User: What surface does this minibinder cover on its target, a GAF domain-containing protein from the FCB group?

Target: MAESLVLDKSLSKQQQYESLLPQIFSLISDENNIIAILSNISAALKDSFDSFSWVGFYFLNNNSGELILGPFQGKVACSRLPSGKGVCHAALIKNETVIVEDVHNFEGHIACDSGSNSEIVVPIIYKDEKIGVLDIDSYELNNFDETDKIYLEKLIKKINEKIYLIKKMYN

Starting binder: MTDDELNRGVSEEVRALRRRRFKELVPFLVRAGTSEQIPAVSEAGQIAINRARSAGEVEAVARALAAVIEALRREKERRQ

Co-folded model of the target and the binder:
Amino acid sequence: MAESLVLDKSLSKQQQYESLLPQIFSLISDENNIIAILSNISAALKDSFDSFSWVGFYFLNNNSGELILGPFQGKVACSRLPSGKGVCHAALIKNETVIVEDVHNFEGHIACDSGSNSEIVVPIIYKDEKIGVLDIDSYELNNFDETDKIYLEKLIKKINEKIYLIKKMYN
Amino acid sequence: MTDDELNRGVSEEVRALRRRRFKELVPFLVRAGTSEQIPAVSEAGQIAINRARSAGEVEAVARALAAVIEALRREKERRQ
């Protein structure tokens, strides 16, 4: 049986998210392997929006303070993001989603893909435990807005407990 | 209800059919429903179809969900 998403890119962005999230939740509903879950979420987001150039996860290493590359879709990325630098750490430190209209204006930005122009980072935090981030880039300026924030936060909220429990058991 | 309880004794083929039928209906729900109706109906539909334990039960739930979606579509047309 094919697990392909049913996508209609003629819909508004909000309607595309409203269609996408139930399909993602169905896809992962009886899966317990975090690599499979996050790999498929990355693929689903990348496939659904042509303007997303890179979709992936980074996990906080509590010993080093670095964010370590997890499952993703897109070009080769930085394996490690140094503590205190870049949009991903900023989102995690502030405990809030960060939308960057133009990455070239973000002080301390880490350019893993020189073609990236805009970015959204959603922190993954559960019971005050900082776990990591969902990071999405675009080659377009100003690609991300409040609609992306709302629906990506809903997605993360749905899975953040599961990510936390699996990580705690194996790390 | 846990994933283990929902899936106990249910073949992978039936579990895949649950996902496929639900997925196929989502675009119709999005076009038929309001922003408040879409998440409510999708959540309820997901719960119902994940309790189906045979291909026949999956198809029955899918038909019921399709009927709900059609009712929403007709109501939307009457309002406009």

Advisor: It lies along the target helix bearing Glu18, Pro22 and Ser26, and reaches the acidic loops on either side, around Glu3 and Asp30. Every structure and effect described here is predicted, and none rests on a binding measurement. Each variant is compared with the parent sequence, the best design up to that point.

User: What do Arg15Lys and Ala16Arg do together in the binder's second helix?

Advisor: Predicted affinity is about the same, so neither is kept. Arg15 forms a salt bridge with target Asp30, which the shorter lysine hardly reaches. Ala16 rests against target Met1, whereas Arg16 only grazes target Glu3.

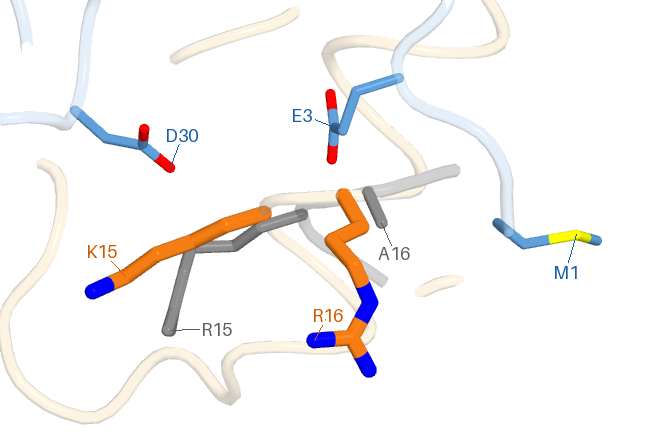
Arg15Lys and Ala16Arg, with old side chains in gray, new ones in orange and target Met1, Glu3 and Asp30 in blue. Throughout, dashed lines are the polar contacts of just the one model drawn; the description keeps to bonds found in a majority of the models.

User: And Arg20Lys with Phe22Tyr, on the same helix?

Advisor: That pair brings a predicted loss. In the parent sequence, Arg20 leans on target Met1, and Phe22 covers target Pro22 and Ser26. The variant cannot be placed reliably on the target. Tyrosine's added hydroxyl may fit poorly, but either mutation could be responsible.

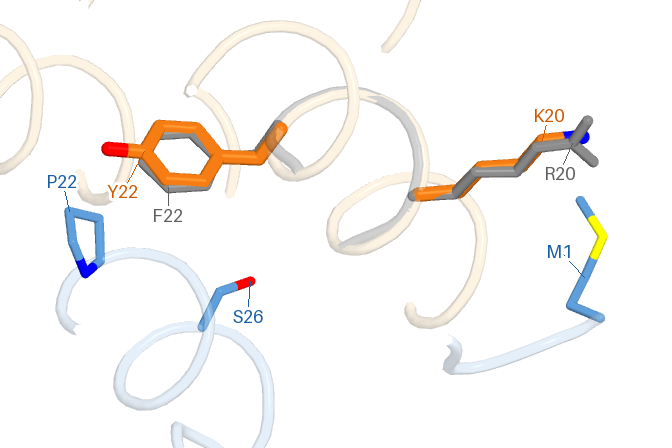
Arg20Lys and Phe22Tyr laid onto the parent's pose, with target Met1, Pro22 and Ser26.

User: What about Ala16Glu with Glu24Ala?

Advisor: Predicted affinity is lower. Beforehand, Ala16 touches target Met1 and Glu24 just brushes target Val6; afterwards, the binding arrangement is uncertain. Glutamate at position 16 might be repelled by target Glu3, though its effect cannot be separated from that of Glu24Ala.

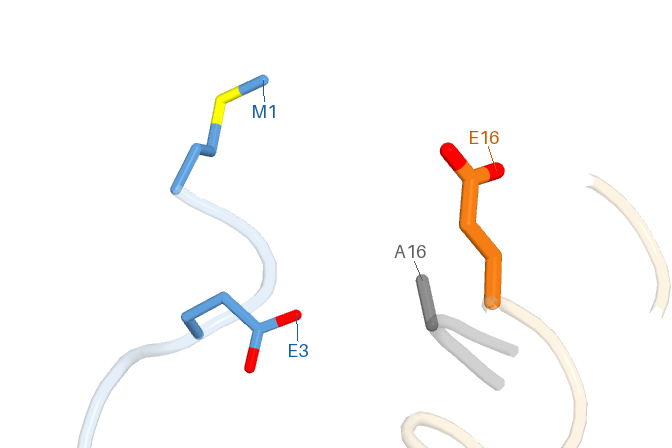
Ala16Glu with target Met1 and Glu3.

User: How does Asp3Glu fare, in the binder's first helix?

Advisor: It leaves predicted affinity essentially unchanged and is not retained. The aspartate skims target Ser29, Asp30, Asn32 and Lys162. The longer glutamate lies against target Ser29 and Asp30, hydrogen-bonds to the backbone of Glu31 and pairs with Lys162. The cost of bringing an acid against an acidic loop may offset those contacts.

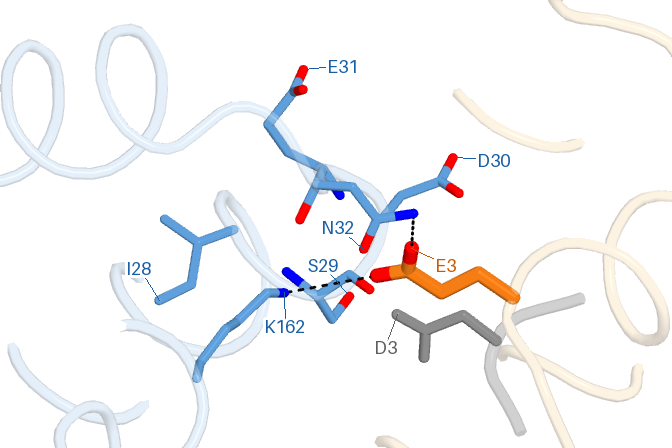
Asp3Glu with target Ile28 through Asn32 and Lys162.

User: What happens with Ile38Tyr, in the third helix?

Advisor: The result is a predicted loss. Ile38 sits against target Glu18, and with tyrosine no dependable complex emerges. The aromatic ring may be too large for this spot.

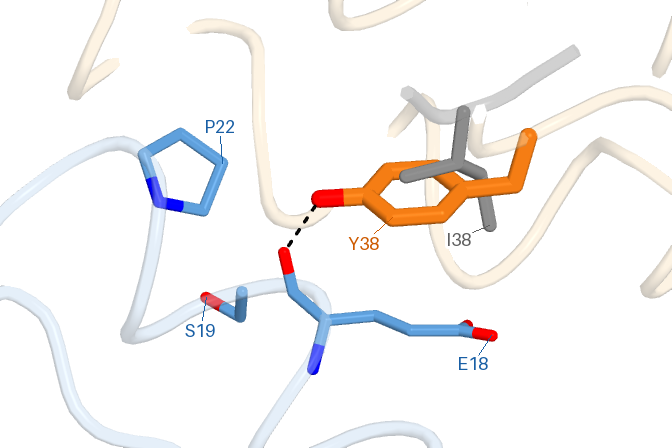
Ile38Tyr with target Glu18, Ser19 and Pro22.

User: And Lys23Arg, in the second helix?

Advisor: Predicted affinity is higher, and this variant becomes the parent sequence. Lysine hydrogen-bonds to the backbone of target Glu3 and Ser4 and touches Gln23. Arginine keeps the Ser4 bond and Gln23 contact, while lying along target Glu3 and forming a salt bridge with it. Its longer reach and broad charged tip probably suit this loop.

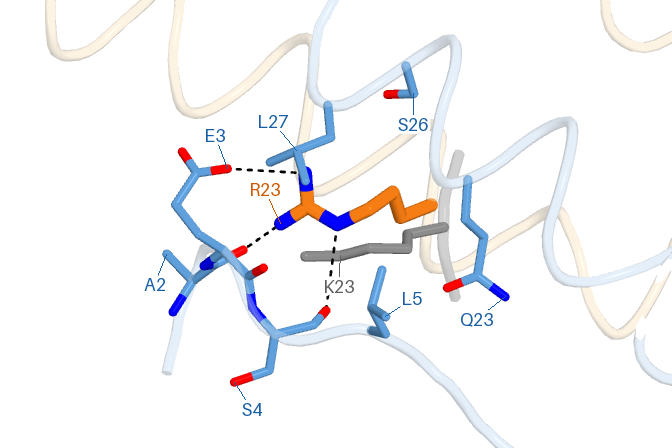
Lys23Arg with target residues including Glu3, Ser4 and Gln23.

User: What does Arg15Lys do alone on this parent?

Advisor: There is no clear predicted gain or loss, so Arg15 stays. The salt bridge to target Asp30 again fades to a glancing contact, while binder Arg19 settles against target Glu3. The bridge from position 15 appears dispensable.

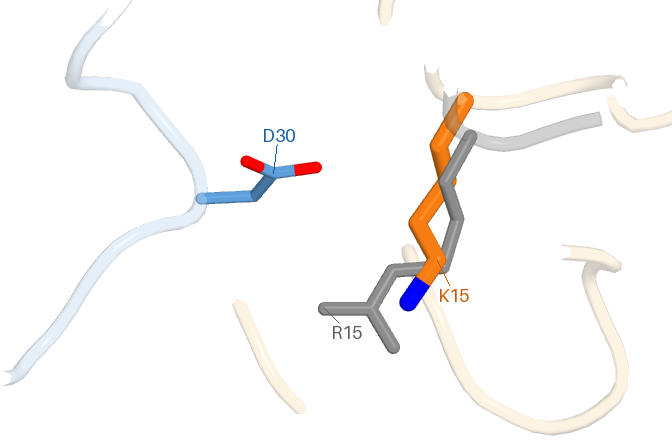
Arg15Lys with target Asp30.

User: How about Val26Leu, further along that helix?

Advisor: Predicted affinity is far lower. Val26 nestles among target Ser19, Pro22 and Gln23, and the leucine variant has no well-defined placement. Both side chains are nonpolar, so shape is the likely cause: leucine extends further and may hold the helices apart.

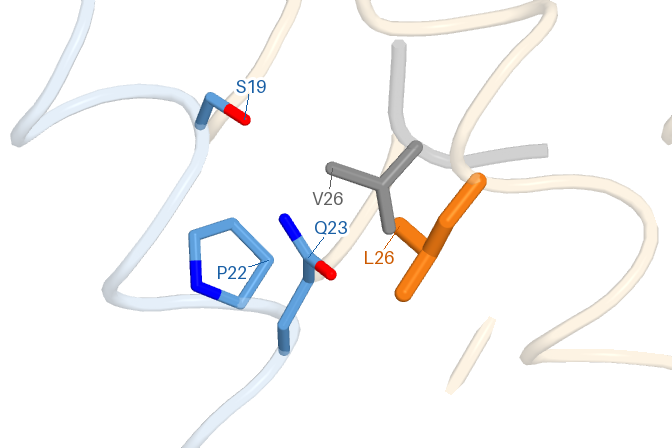
Val26Leu with target Ser19, Pro22 and Gln23.

User: And Arg23Asp?

Advisor: It causes a large predicted loss. Arg23 engages target Glu3, Ser4 and Gln23, whereas the variant's contacts cannot be trusted. Aspartate is probably too short to make those interactions, and its negative charge would oppose that of target Glu3.

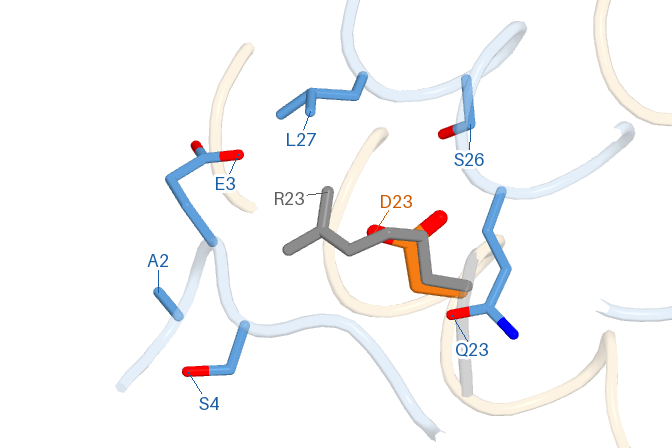
Arg23Asp laid onto the parent's pose, with target residues including Glu3, Ser4 and Gln23.

User: What comes of Asp3Val, in the first helix?

Advisor: A large predicted gain follows, and Val3 is carried forward. In this parent the aspartate only grazes target Ser29, but valine fits against target Asp30, Glu31 and Asn32. Binder Asn7 shifts its hydrogen bond to the backbone of target Asp30, and binder Arg19 comes to rest on target Glu3. Since glutamate at position 3 makes little difference, the benefit plausibly comes from contacting this loop without a negative charge.

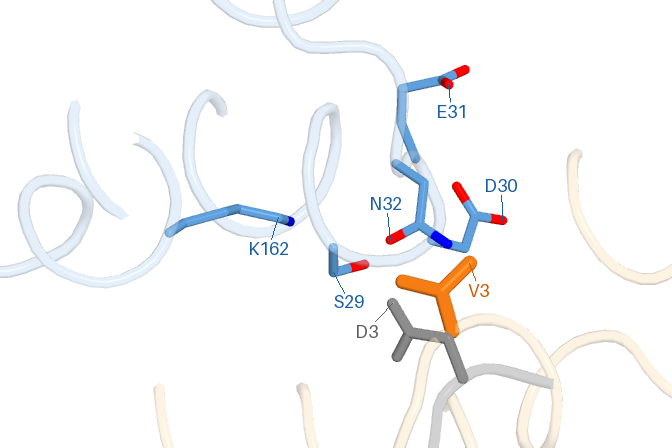
Asp3Val with target Ser29 through Asn32 and Lys162.

User: What about Pro39Glu with Gln46Leu, in the third helix?

Advisor: Together they give higher predicted affinity, and both join the parent sequence. Pro39 has no consistent target contact, while Glu39 forms a salt bridge with target Lys154. Leu46 gives up glutamine's hydrogen bond to the backbone of target Ser26 but still covers Phe25 and Ser26, now with a nonpolar side chain. Binder Arg15 also regains its bridge to target Asp30. Either mutation, or both, could supply the benefit.

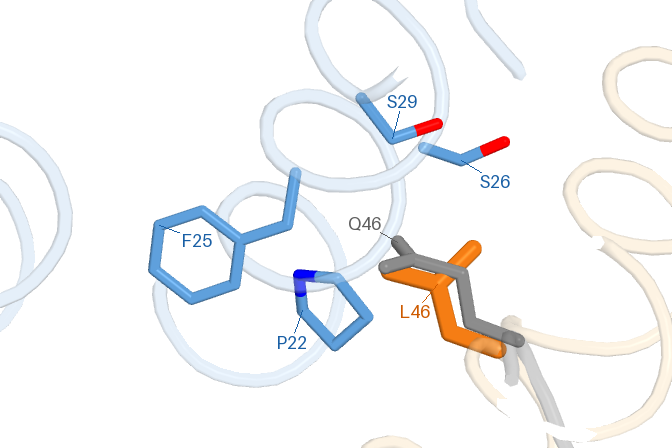
Gln46Leu with target Pro22, Phe25, Ser26 and Ser29.

User: And Leu46Asp?

Advisor: The predicted loss is large. Aspartate abandons leucine's contact with target Phe25 and scarcely meets Ser26, suggesting that a short, charged group is ill suited to this aromatic patch. Further away, binder Val3 loses target Glu31 and Asn32, and binder Asp4 loses its hydrogen bond to Asn32, although binder Asn7 gains one to target Asp30.

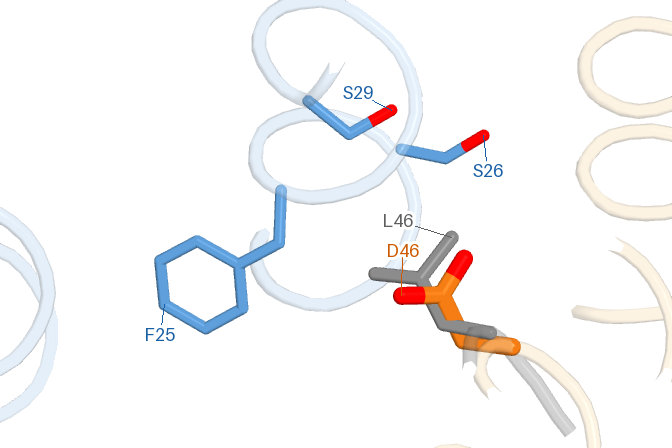
Leu46Asp with target Phe25, Ser26 and Ser29.

User: How do Ala16Ile and Ser42Leu fare together?

Advisor: This variant has much lower predicted affinity. Ile16 presses on target Glu3, which alanine only brushes, and Leu42 contacts target Pro22 as serine does. Binder Val3 loses target Glu31, binder Asp4 loses its bond to target Asn32, and binder Asn7 switches from the backbone of target Asp30 to its side chain. Added bulk may nudge the binder out of position, but neither mutation can be singled out.

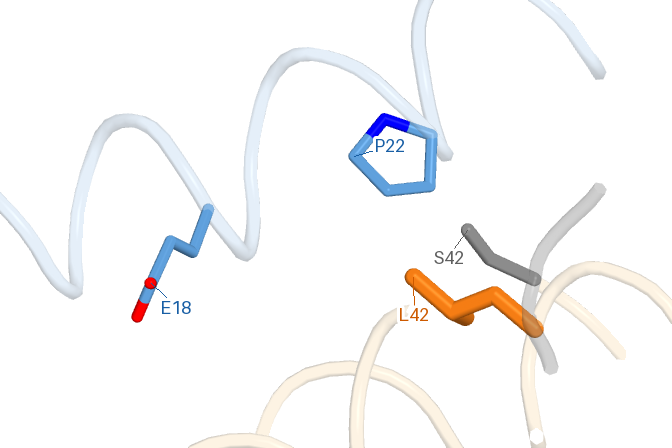
Ser42Leu with target Glu18 and Pro22.

User: What does Asp4Glu do, in the first helix?

Advisor: Predicted affinity holds about level, and Asp4 remains. Either acid hydrogen-bonds to target Asn32, so the extra length seems to matter little.

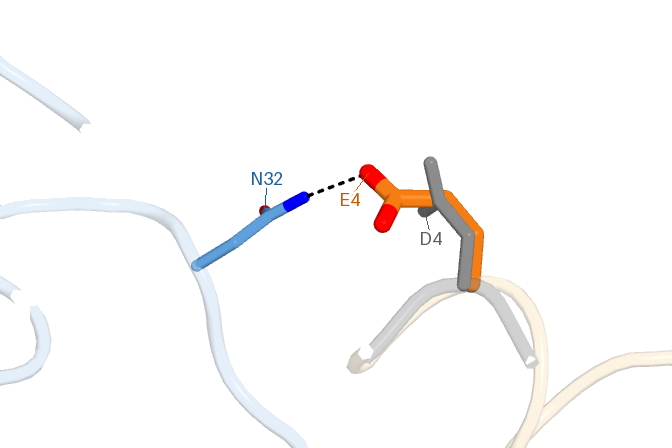
Asp4Glu with target Asn32.

User: And Asn7Asp with Ser42Ala?

Advisor: They produce a large predicted loss. Asn7 hydrogen-bonds to the backbone of target Asp30, whereas Asp7 puts a negative charge beside that acid. Ala42 keeps serine's contact with target Pro22. Binder Val3 loses target Glu31 and Asn32, and binder Arg23 loses a hydrogen bond to the backbone of target Ala2. Repulsion is a plausible cause, though Ser42Ala may contribute.

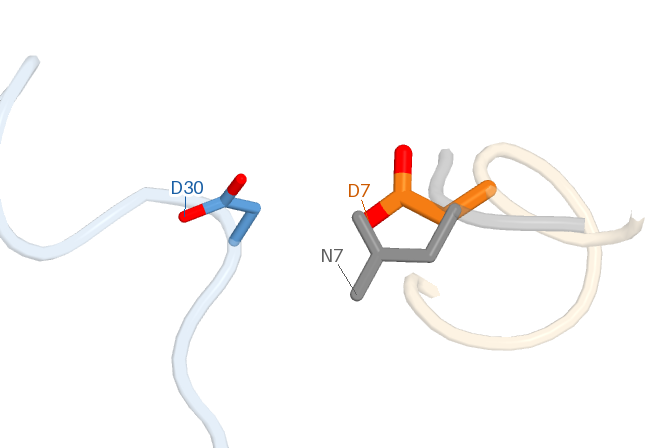
Asn7Asp with target Asp30.

User: Which design is best overall?

Advisor: The one carrying Asp3Val, Lys23Arg, Pro39Glu and Gln46Leu. Its predicted affinity is far higher than the starting binder's, and its interface is modelled with confidence.

Final binder: MTVDELNRGVSEEVRALRRRRFRELVPFLVRAGTSEQIEAVSEAGLIAINRARSAGEVEAVARALAAVIEALRREKERRQ

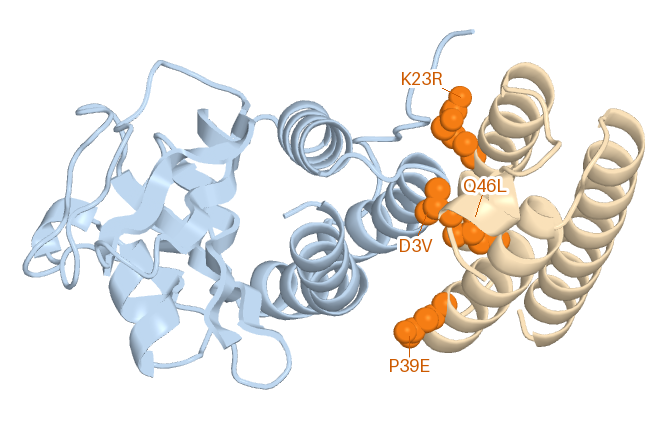
The final complex, with the target in pale blue, the binder in pale orange and side chains that differ from the start as orange spheres.

User: So what does this target want from a binder?

Advisor: Along the target helix, the predictions favor a closely fitted nonpolar face made of binder Phe22, Val26, Val30, Ile38 and Leu46, with Ser35 hydrogen-bonding to target Gln14 and Glu18. Around it, they favor complementary charges: arginine at binder position 23 for target Glu3, binder Arg19 between target Glu3 and Asp30, and binder Glu39 and Glu43 opposite target Lys154 and Lys158. At the target loop from Asp30 to Asn32, they favor uncharged valine at binder position 3, with hydrogen bonds from Asn7 and either acid at position 4. Several of these roles rest on modelled contacts alone; single mutations give the clearest evidence at positions 3, 23, 26, 38 and 46.

The predictions disfavor aspartate at binder positions 23 and 46, and the added bulk of leucine at 26 or tyrosine at 38. Paired mutations argue more tentatively against an acid at 7 or 16 and a large side chain at 42.